# Shaping a minibinder against a putative Jsn1 RNA binding protein

The starting design is a helical minibinder of 63 residues that lays its first helix across strands and a helix of its target. That target is a putative RNA binding protein Jsn1 from Clostridia, possibly just one domain of it.

Target sequence: MVRYELFDGTKTYMFPNGALATPETIRSQFPAVDTFPHLLELNGNVVQAVMEFGAVKGIYQIDESLSDEEAIAEITYKANNPPPPEPTADERIAAALEYQNIMSMPDEGV

Starting design: SREEADYRFALRNTAFYVRAARRGGPSADELRRAYNLLRRSPRRADPDYRYAISEARSVLARQ

Predicted complex (target, then binder):
Amino acid sequence: MVRYELFDGTKTYMFPNGALATPETIRSQFPAVDTFPHLLELNGNVVQAVMEFGAVKGIYQIDESLSDEEAIAEITYKANNPPPPEPTADERIAAALEYQNIMSMPDEGV
Amino acid sequence: SREEADYRFALRNTAFYVRAARRGGPSADELRRAYNLLRRSPRRADPDYRYAISEARSVLARQ
Repeated sequence: MVRYELFDGTKTYMFPNGALATPETIRSQFPAVDTFPHLLELNGNVVQAVMEFGAVKGIYQIDESLSDEEAIAEITYKANNPPPPEPTADERIAAALEYQNIMSMPDEGV
Repeated sequence: SREEADYRFALRNTAFYVRAARRGGPSADELRRAYNLLRRSPRRADPDYRYAISEARSVLARQ
């Protein structure tokens, strides 16, 4: 189960390699965390990703009228209860190529 | 392992910043930083690595 917190520069977490994820270290790796709101994706105290909040809201199609707390709750719910994935353009192209290969195969009496 | 943890972290964040950049999100600087960390991984044969590197290069080349 993953959870999300906004980066606020006051807490220390852990990176997956065991190093401390202090506000200083997070800022060094993700310089924009003070320019735009960012979410920390967490497993326990371990940071899995550092993500721009607005982009995460776009990815999960979060209603822009929600408060930050409501938006984070909805993101948390959707991340832990994902819908079936929609095919990407690349996945649609790959599926179409596989279909073409199948339709090109000789008809065998199996 | 510590190397696998570093790889998975770089991979996750690179994939995110590719998606964000395509939506007009964060500057290319964040994607470039994540991409450069991902490139240091010894996991170059992994299909996930190859996909993420290709996608990041495509986005960065458009800058």

Along the binder's first helix, F9 sits among target F15, P16, F30, V47 and Q48, and F16 rests on target M51, A55, V56 and I59. Binder R12 forms a salt bridge with target E41, while binder N13 and Y17 hydrogen bond to the backbone of target V50. From the second helix, binder E30 reaches target H38 and binder R33 lies against target P31.

All structures and binding outcomes here are computed, not measured. Each round makes changes to the template, meaning the best binder so far, and is judged against it.

## The second helix and the target's strands

Is predicted binding up, down or flat after E30->Y?

Flat. On the binder's second helix, the glutamate touches target A32 and hydrogen bonds to target H38. Tyrosine keeps that bond, adds another to the backbone of A32 and leans on target E52. The extra contacts bring no clear benefit, so the template keeps E30.

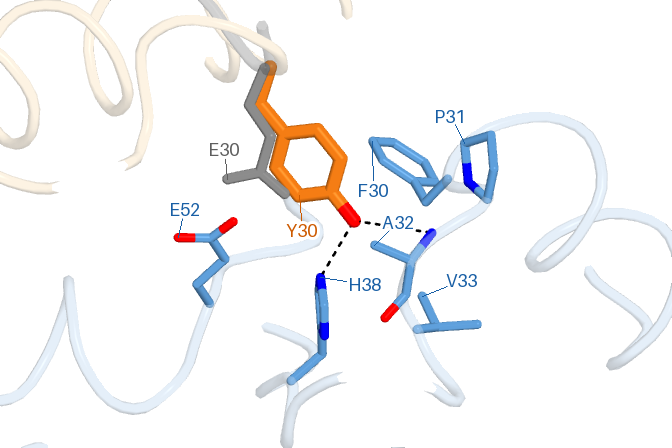
E30->Y near target A32, H38 and E52, with the old binder laid onto the new pose, the old side chain gray, the new one orange and target residues blue. In every panel, a dashed line is a polar contact in that particular model; the text goes by what most predictions agree on, which may be fewer bonds.

Is E30->L expected to make the binder stick better?

No, predicted binding gets worse, and the variant finds no reliable placement. Unlike glutamate and tyrosine, leucine has no side-chain group that can hydrogen bond to target H38, which suggests that this bond matters.

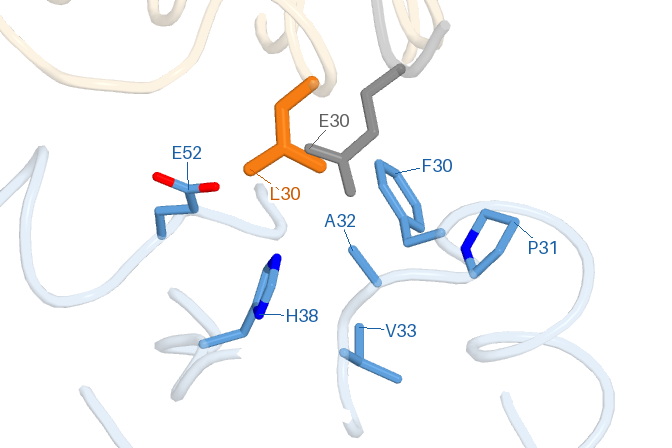
E30->L beside target A32, H38 and E52.

Is A5->F/N13->F a gain or a loss for modelled binding?

Seemingly a loss, with no trustworthy pose. In the template, binder A5 fits against target P16 and N17, and binder N13 touches target F30 and A49 while bonding to the V50 backbone. Phenylalanine may crowd either site and cannot make that bond, but the two effects cannot be separated.

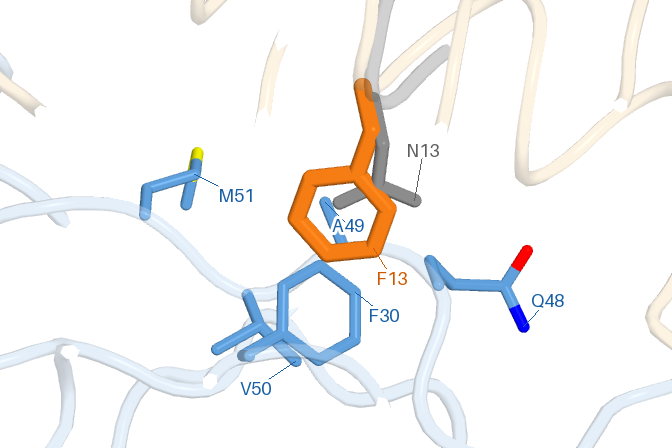
N13->F near target F30, A49 and V50, with the variant laid onto the template's pose.

## The loop and the first helix

Is the G25->R/P26->G variant predicted to lose affinity?

No, it is predicted to gain affinity, and it becomes the template. In the binder's loop, G25 only grazes target E52, whereas R25 lies along target A55 and G58, hydrogen bonds to the G54 backbone and forms a salt bridge with E64. Next door, proline's packing on target E52 gives way to a glancing touch from glycine, and the backbone of binder S27 gains a hydrogen bond to E52. The benefit could come from arginine's reach, a more pliable loop or both.

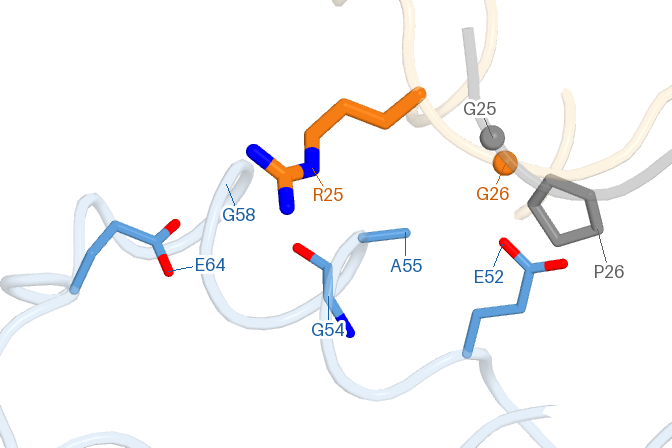
G25->R/P26->G beside target E52, G54, A55, G58 and E64.

Does N13->R/F16->R send computed binding up, down or nowhere?

Far down, and no dependable complex emerges. Binder N13 in this template bonds to the backbone of target Q48 and V50, and binder F16 covers the nonpolar patch around target M51. Long, charged side chains plausibly suit neither place, though either could account for the fall.

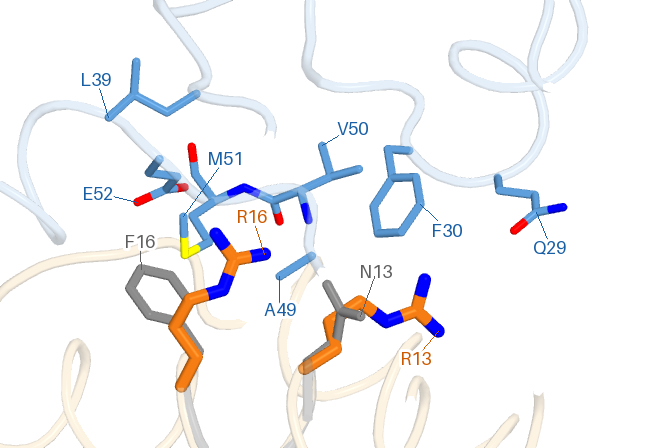
N13->R/F16->R near target F30, A49, V50 and M51, with the variant laid onto the template's pose.

Does L11->N/F16->I give the binder a better predicted grip?

No, predicted binding worsens. Binder position 11 makes no lasting target contact as either residue. At position 16, isoleucine keeps target M51 but loses A55, V56 and I59. The binder also shifts, and its R23 loses a hydrogen bond to the backbone of target G58. Reduced coverage of the patch is a likely cause, although N11 might also unsettle the helix.

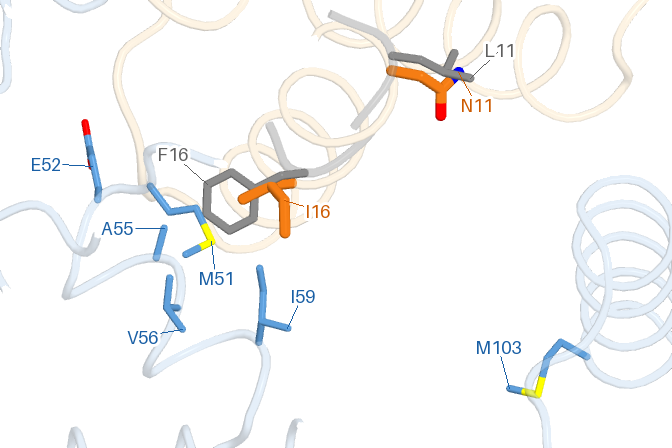
L11->N/F16->I with target M51, A55, V56 and I59.

Would F16->Y/E30->R be a gain or a loss in predicted binding?

Seemingly a large loss, leaving the pose uncertain. Tyrosine brings a hydroxyl to the nonpolar patch under binder F16. Arginine replaces a glutamate that sits near the like charge of target E52 but also hydrogen bonds to target H38. Burying the hydroxyl or disturbing that bond could each be costly.

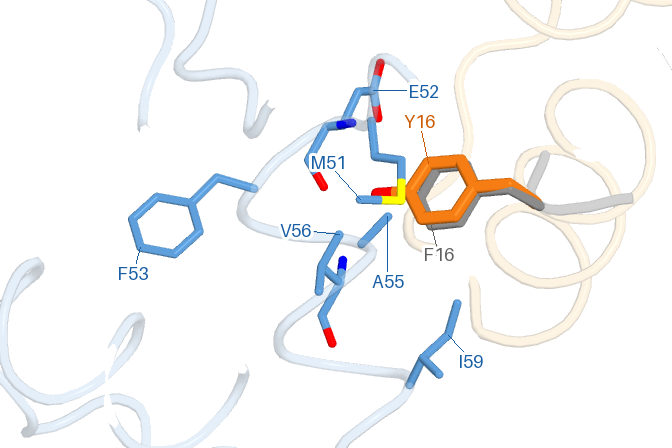
F16->Y among target M51, A55, V56 and I59, with the variant laid onto the template's pose.

Does the F16->S variant lose modelled affinity?

Yes, affinity is predicted to drop. Serine touches only M51 of the target patch that phenylalanine spans, and binder N13 loses contact with target F30. As a lone change, this is the clearest sign that position 16 benefits from a broad hydrophobic side chain.

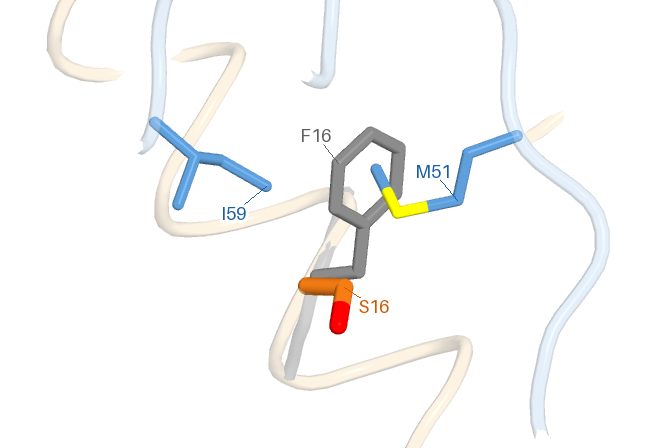
F16->S near target M51 and I59, with the old binder laid onto the new pose.

Up, down or flat: where does predicted binding go after F9->Q/R19->Q?

Sharply down, with no settled pose. Binder F9 fills the largely nonpolar pocket around target F15 and V47, while binder R19 rests on target I59. A polar amide in place of the ring seems the greater sacrifice, but this pair does not isolate it.

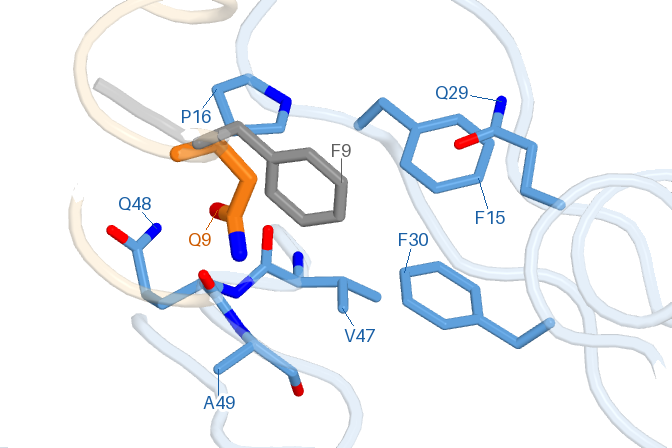
F9->Q among target F15, P16, F30 and V47, with the variant laid onto the template's pose.

Is the binder expected to hold on better with N13->V/A15->S?

No, computed binding is much worse, and the binder cannot be placed reliably. Valine's side chain cannot replace the hydrogen bonds from binder N13 to the backbone of target Q48 and V50. Binder A15 has no steady target contact, though serine there could weaken the helix.

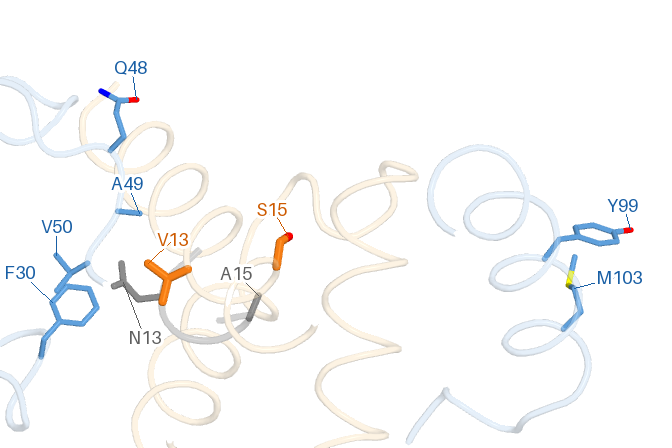
N13->V/A15->S with target F30, Q48, A49 and V50.

Does R12->G/Y51->F come out as a predicted gain or loss?

Seemingly a heavy loss, without a convincing pose. Glycine removes the salt bridge from binder R12 to target E41 and tends to loosen helices. Binder Y51, on the third helix, only brushes target Y99, so suspicion falls mainly on position 12.

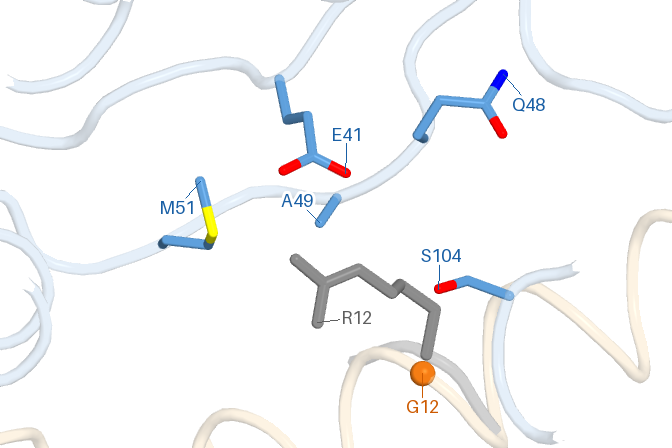
R12->G near target E41, Q48 and A49, with the variant laid onto the template's pose.

Is R12->L on its own predicted to cost affinity?

Yes, a great deal of predicted affinity is lost, and the pose is again unresolved. Leucine is comfortable in a helix but cannot pair with target E41, which points to the salt bridge as arginine's main contribution.

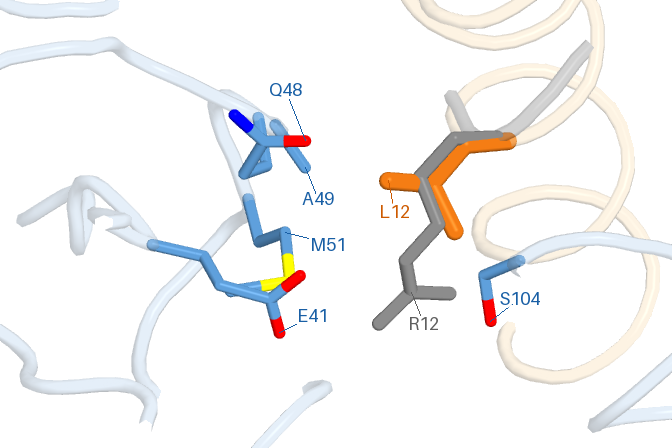
R12->L near target E41, A49 and M51, with the variant laid onto the template's pose.

Is modelled binding up, down or flat after F9->W?

Far up, and the variant becomes the template. Tryptophan keeps phenylalanine's contacts with target F15, P16, F30, V47 and Q48, extends to A49 and hydrogen bonds to Q29. Its larger ring seems to fill the pocket better while offering an NH to a polar neighbor. Elsewhere, binder Y17 and E30 come against target F30, and E30 bonds to the backbone of target A32, although binder R25 loses its salt bridge to target E64.

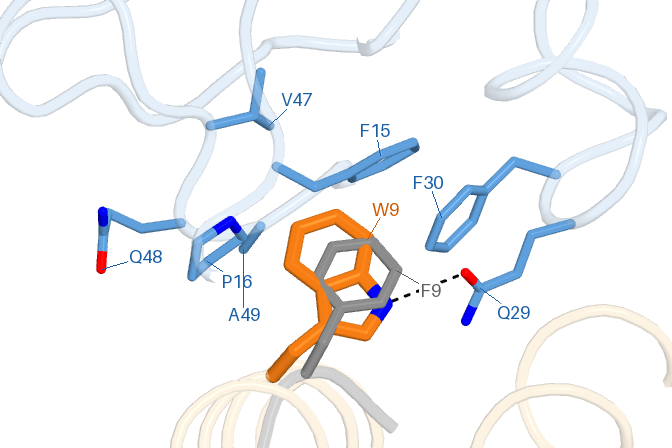
F9->W among target F15, P16, Q29, F30, V47 and A49.

Does D6->L/W9->L make for tighter predicted binding?

No, it makes predicted binding far worse, with no credible pose. Leucine at binder position 6 cannot keep aspartate's hydrogen bond to target N17. At position 9 it lacks both tryptophan's broad face and its donor for target Q29. Either loss could contribute.

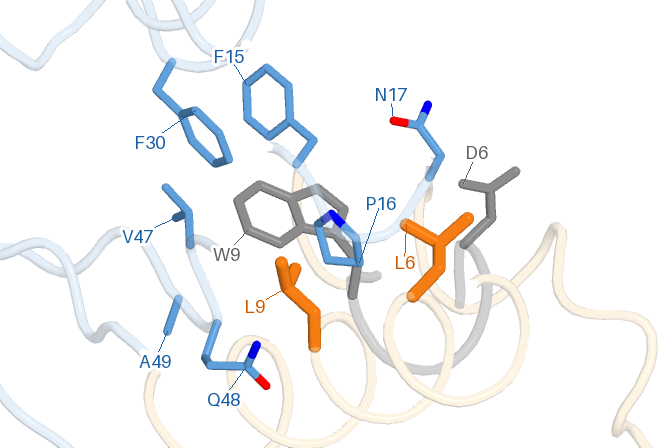
D6->L/W9->L beside target F15, P16, N17 and V47.

## The flanks of the interface

Is R33->S a gain or a loss for computed binding?

Seemingly a gain, and it is carried forward. On the binder's second helix, arginine lies over target Q29 and P31 and bonds to the S28 backbone, whereas serine sits against target F30. Binder W9, Y17 and E30 all leave that phenylalanine, but W9 reaches target V50, and Y17 gains target M51 and a hydrogen bond to the E52 backbone. The smaller residue may let the helices settle more favorably.

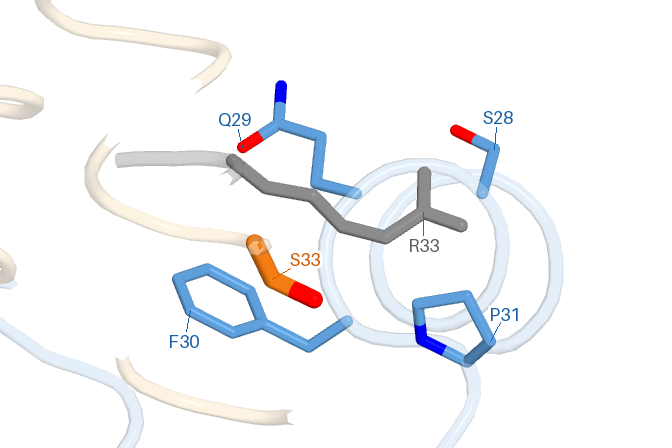
R33->S beside target S28, Q29, F30 and P31.

Is the D6->K/E30->Y variant expected to lose affinity?

Yes, predicted affinity falls steeply. Lysine gives up the hydrogen bond to target N17 and finds no steady partner. Tyrosine keeps the bond to target H38, adds one to the A32 backbone and trades packing on target F36 and H38 for F30, P31 and E52. The pose moves, and binder W9 loses its bond to target Q29. Since E30->Y alone is neutral in the starting design, D6->K is the likelier cause, though the templates differ.

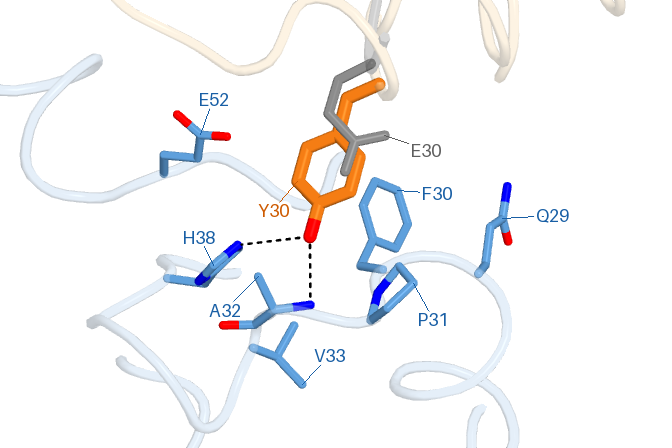
E30->Y near target F30, P31, A32, H38 and E52, with the old binder laid onto the new pose.

After R2->A/E30->D, is predicted binding up, down or flat?

Up, and both changes join the template. Binder R2 rests on target N17, which alanine scarcely reaches. Aspartate keeps glutamate's packing and hydrogen bond with target H38 but lets go of target F36, and binder S33 gains a bond to the backbone of target Q29. A shorter acid may seat the second helix better, but the contacts explain little and neither change can take sole credit.

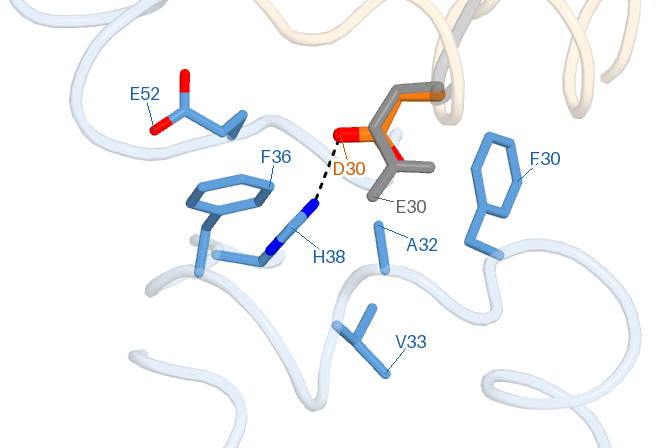
E30->D near target F36, H38 and E52.

Is R25->G predicted to help the binder stick?

No, predicted binding stays roughly where it is, and the template keeps R25. Glycine gives up the contacts with target G54, A55 and G58, along with the E64 salt bridge that this template has regained, and the pose shifts. Those contacts appear dispensable here, hinting that P26->G may matter more to the earlier loop gain.

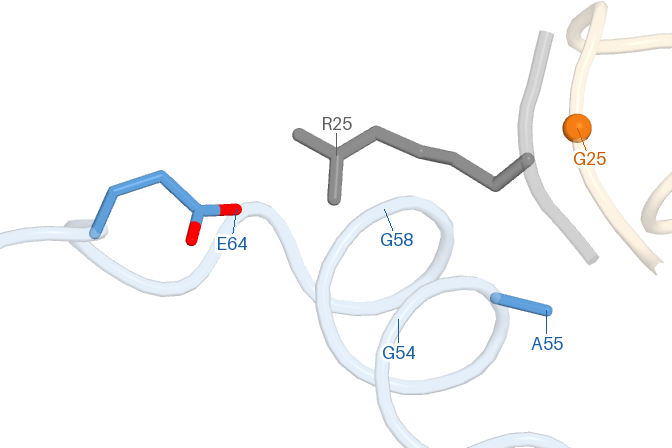
R25->G beside target G54, A55, G58 and E64.

## The whole interface

The best design carries R2->A/F9->W/G25->R/P26->G/E30->D/R33->S. It is predicted to bind far better than the starting design, and its interface is modelled with confidence.

Final design: SAEEADYRWALRNTAFYVRAARRGRGSADDLRSAYNLLRRSPRRADPDYRYAISEARSVLARQ

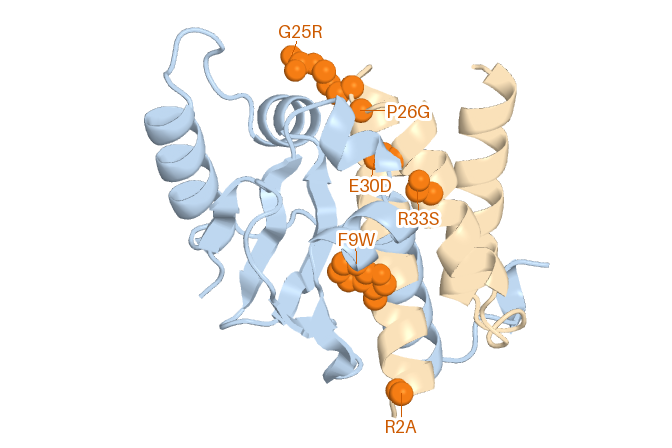
The final complex, with the target pale blue, the binder pale orange and the side chains that differ from the start as orange spheres.

What does this target want from a binder?

The predictions favor a first helix with two aromatic anchors: tryptophan at position 9, filling the pocket by target F15 and V47 and bonding to Q29, and phenylalanine at 16, covering target M51, A55, V56 and I59. Between them, they favor arginine at 12 to pair with target E41. Binder N13, bonding to the target's strand backbone, and binder D6, bonding to target N17, also look worth keeping, though that evidence comes from paired changes.

On the second helix, the predictions favor a hydrogen bond partner for target H38 at position 30 and a small residue such as serine at 33. The favored loop has glycine at 26, while arginine at 25 appears optional. They argue against smaller side chains at either aromatic anchor, nonpolar replacements for the polar contacts at 6, 12, 13 and 30, and assuming that extra contacts alone make a better design.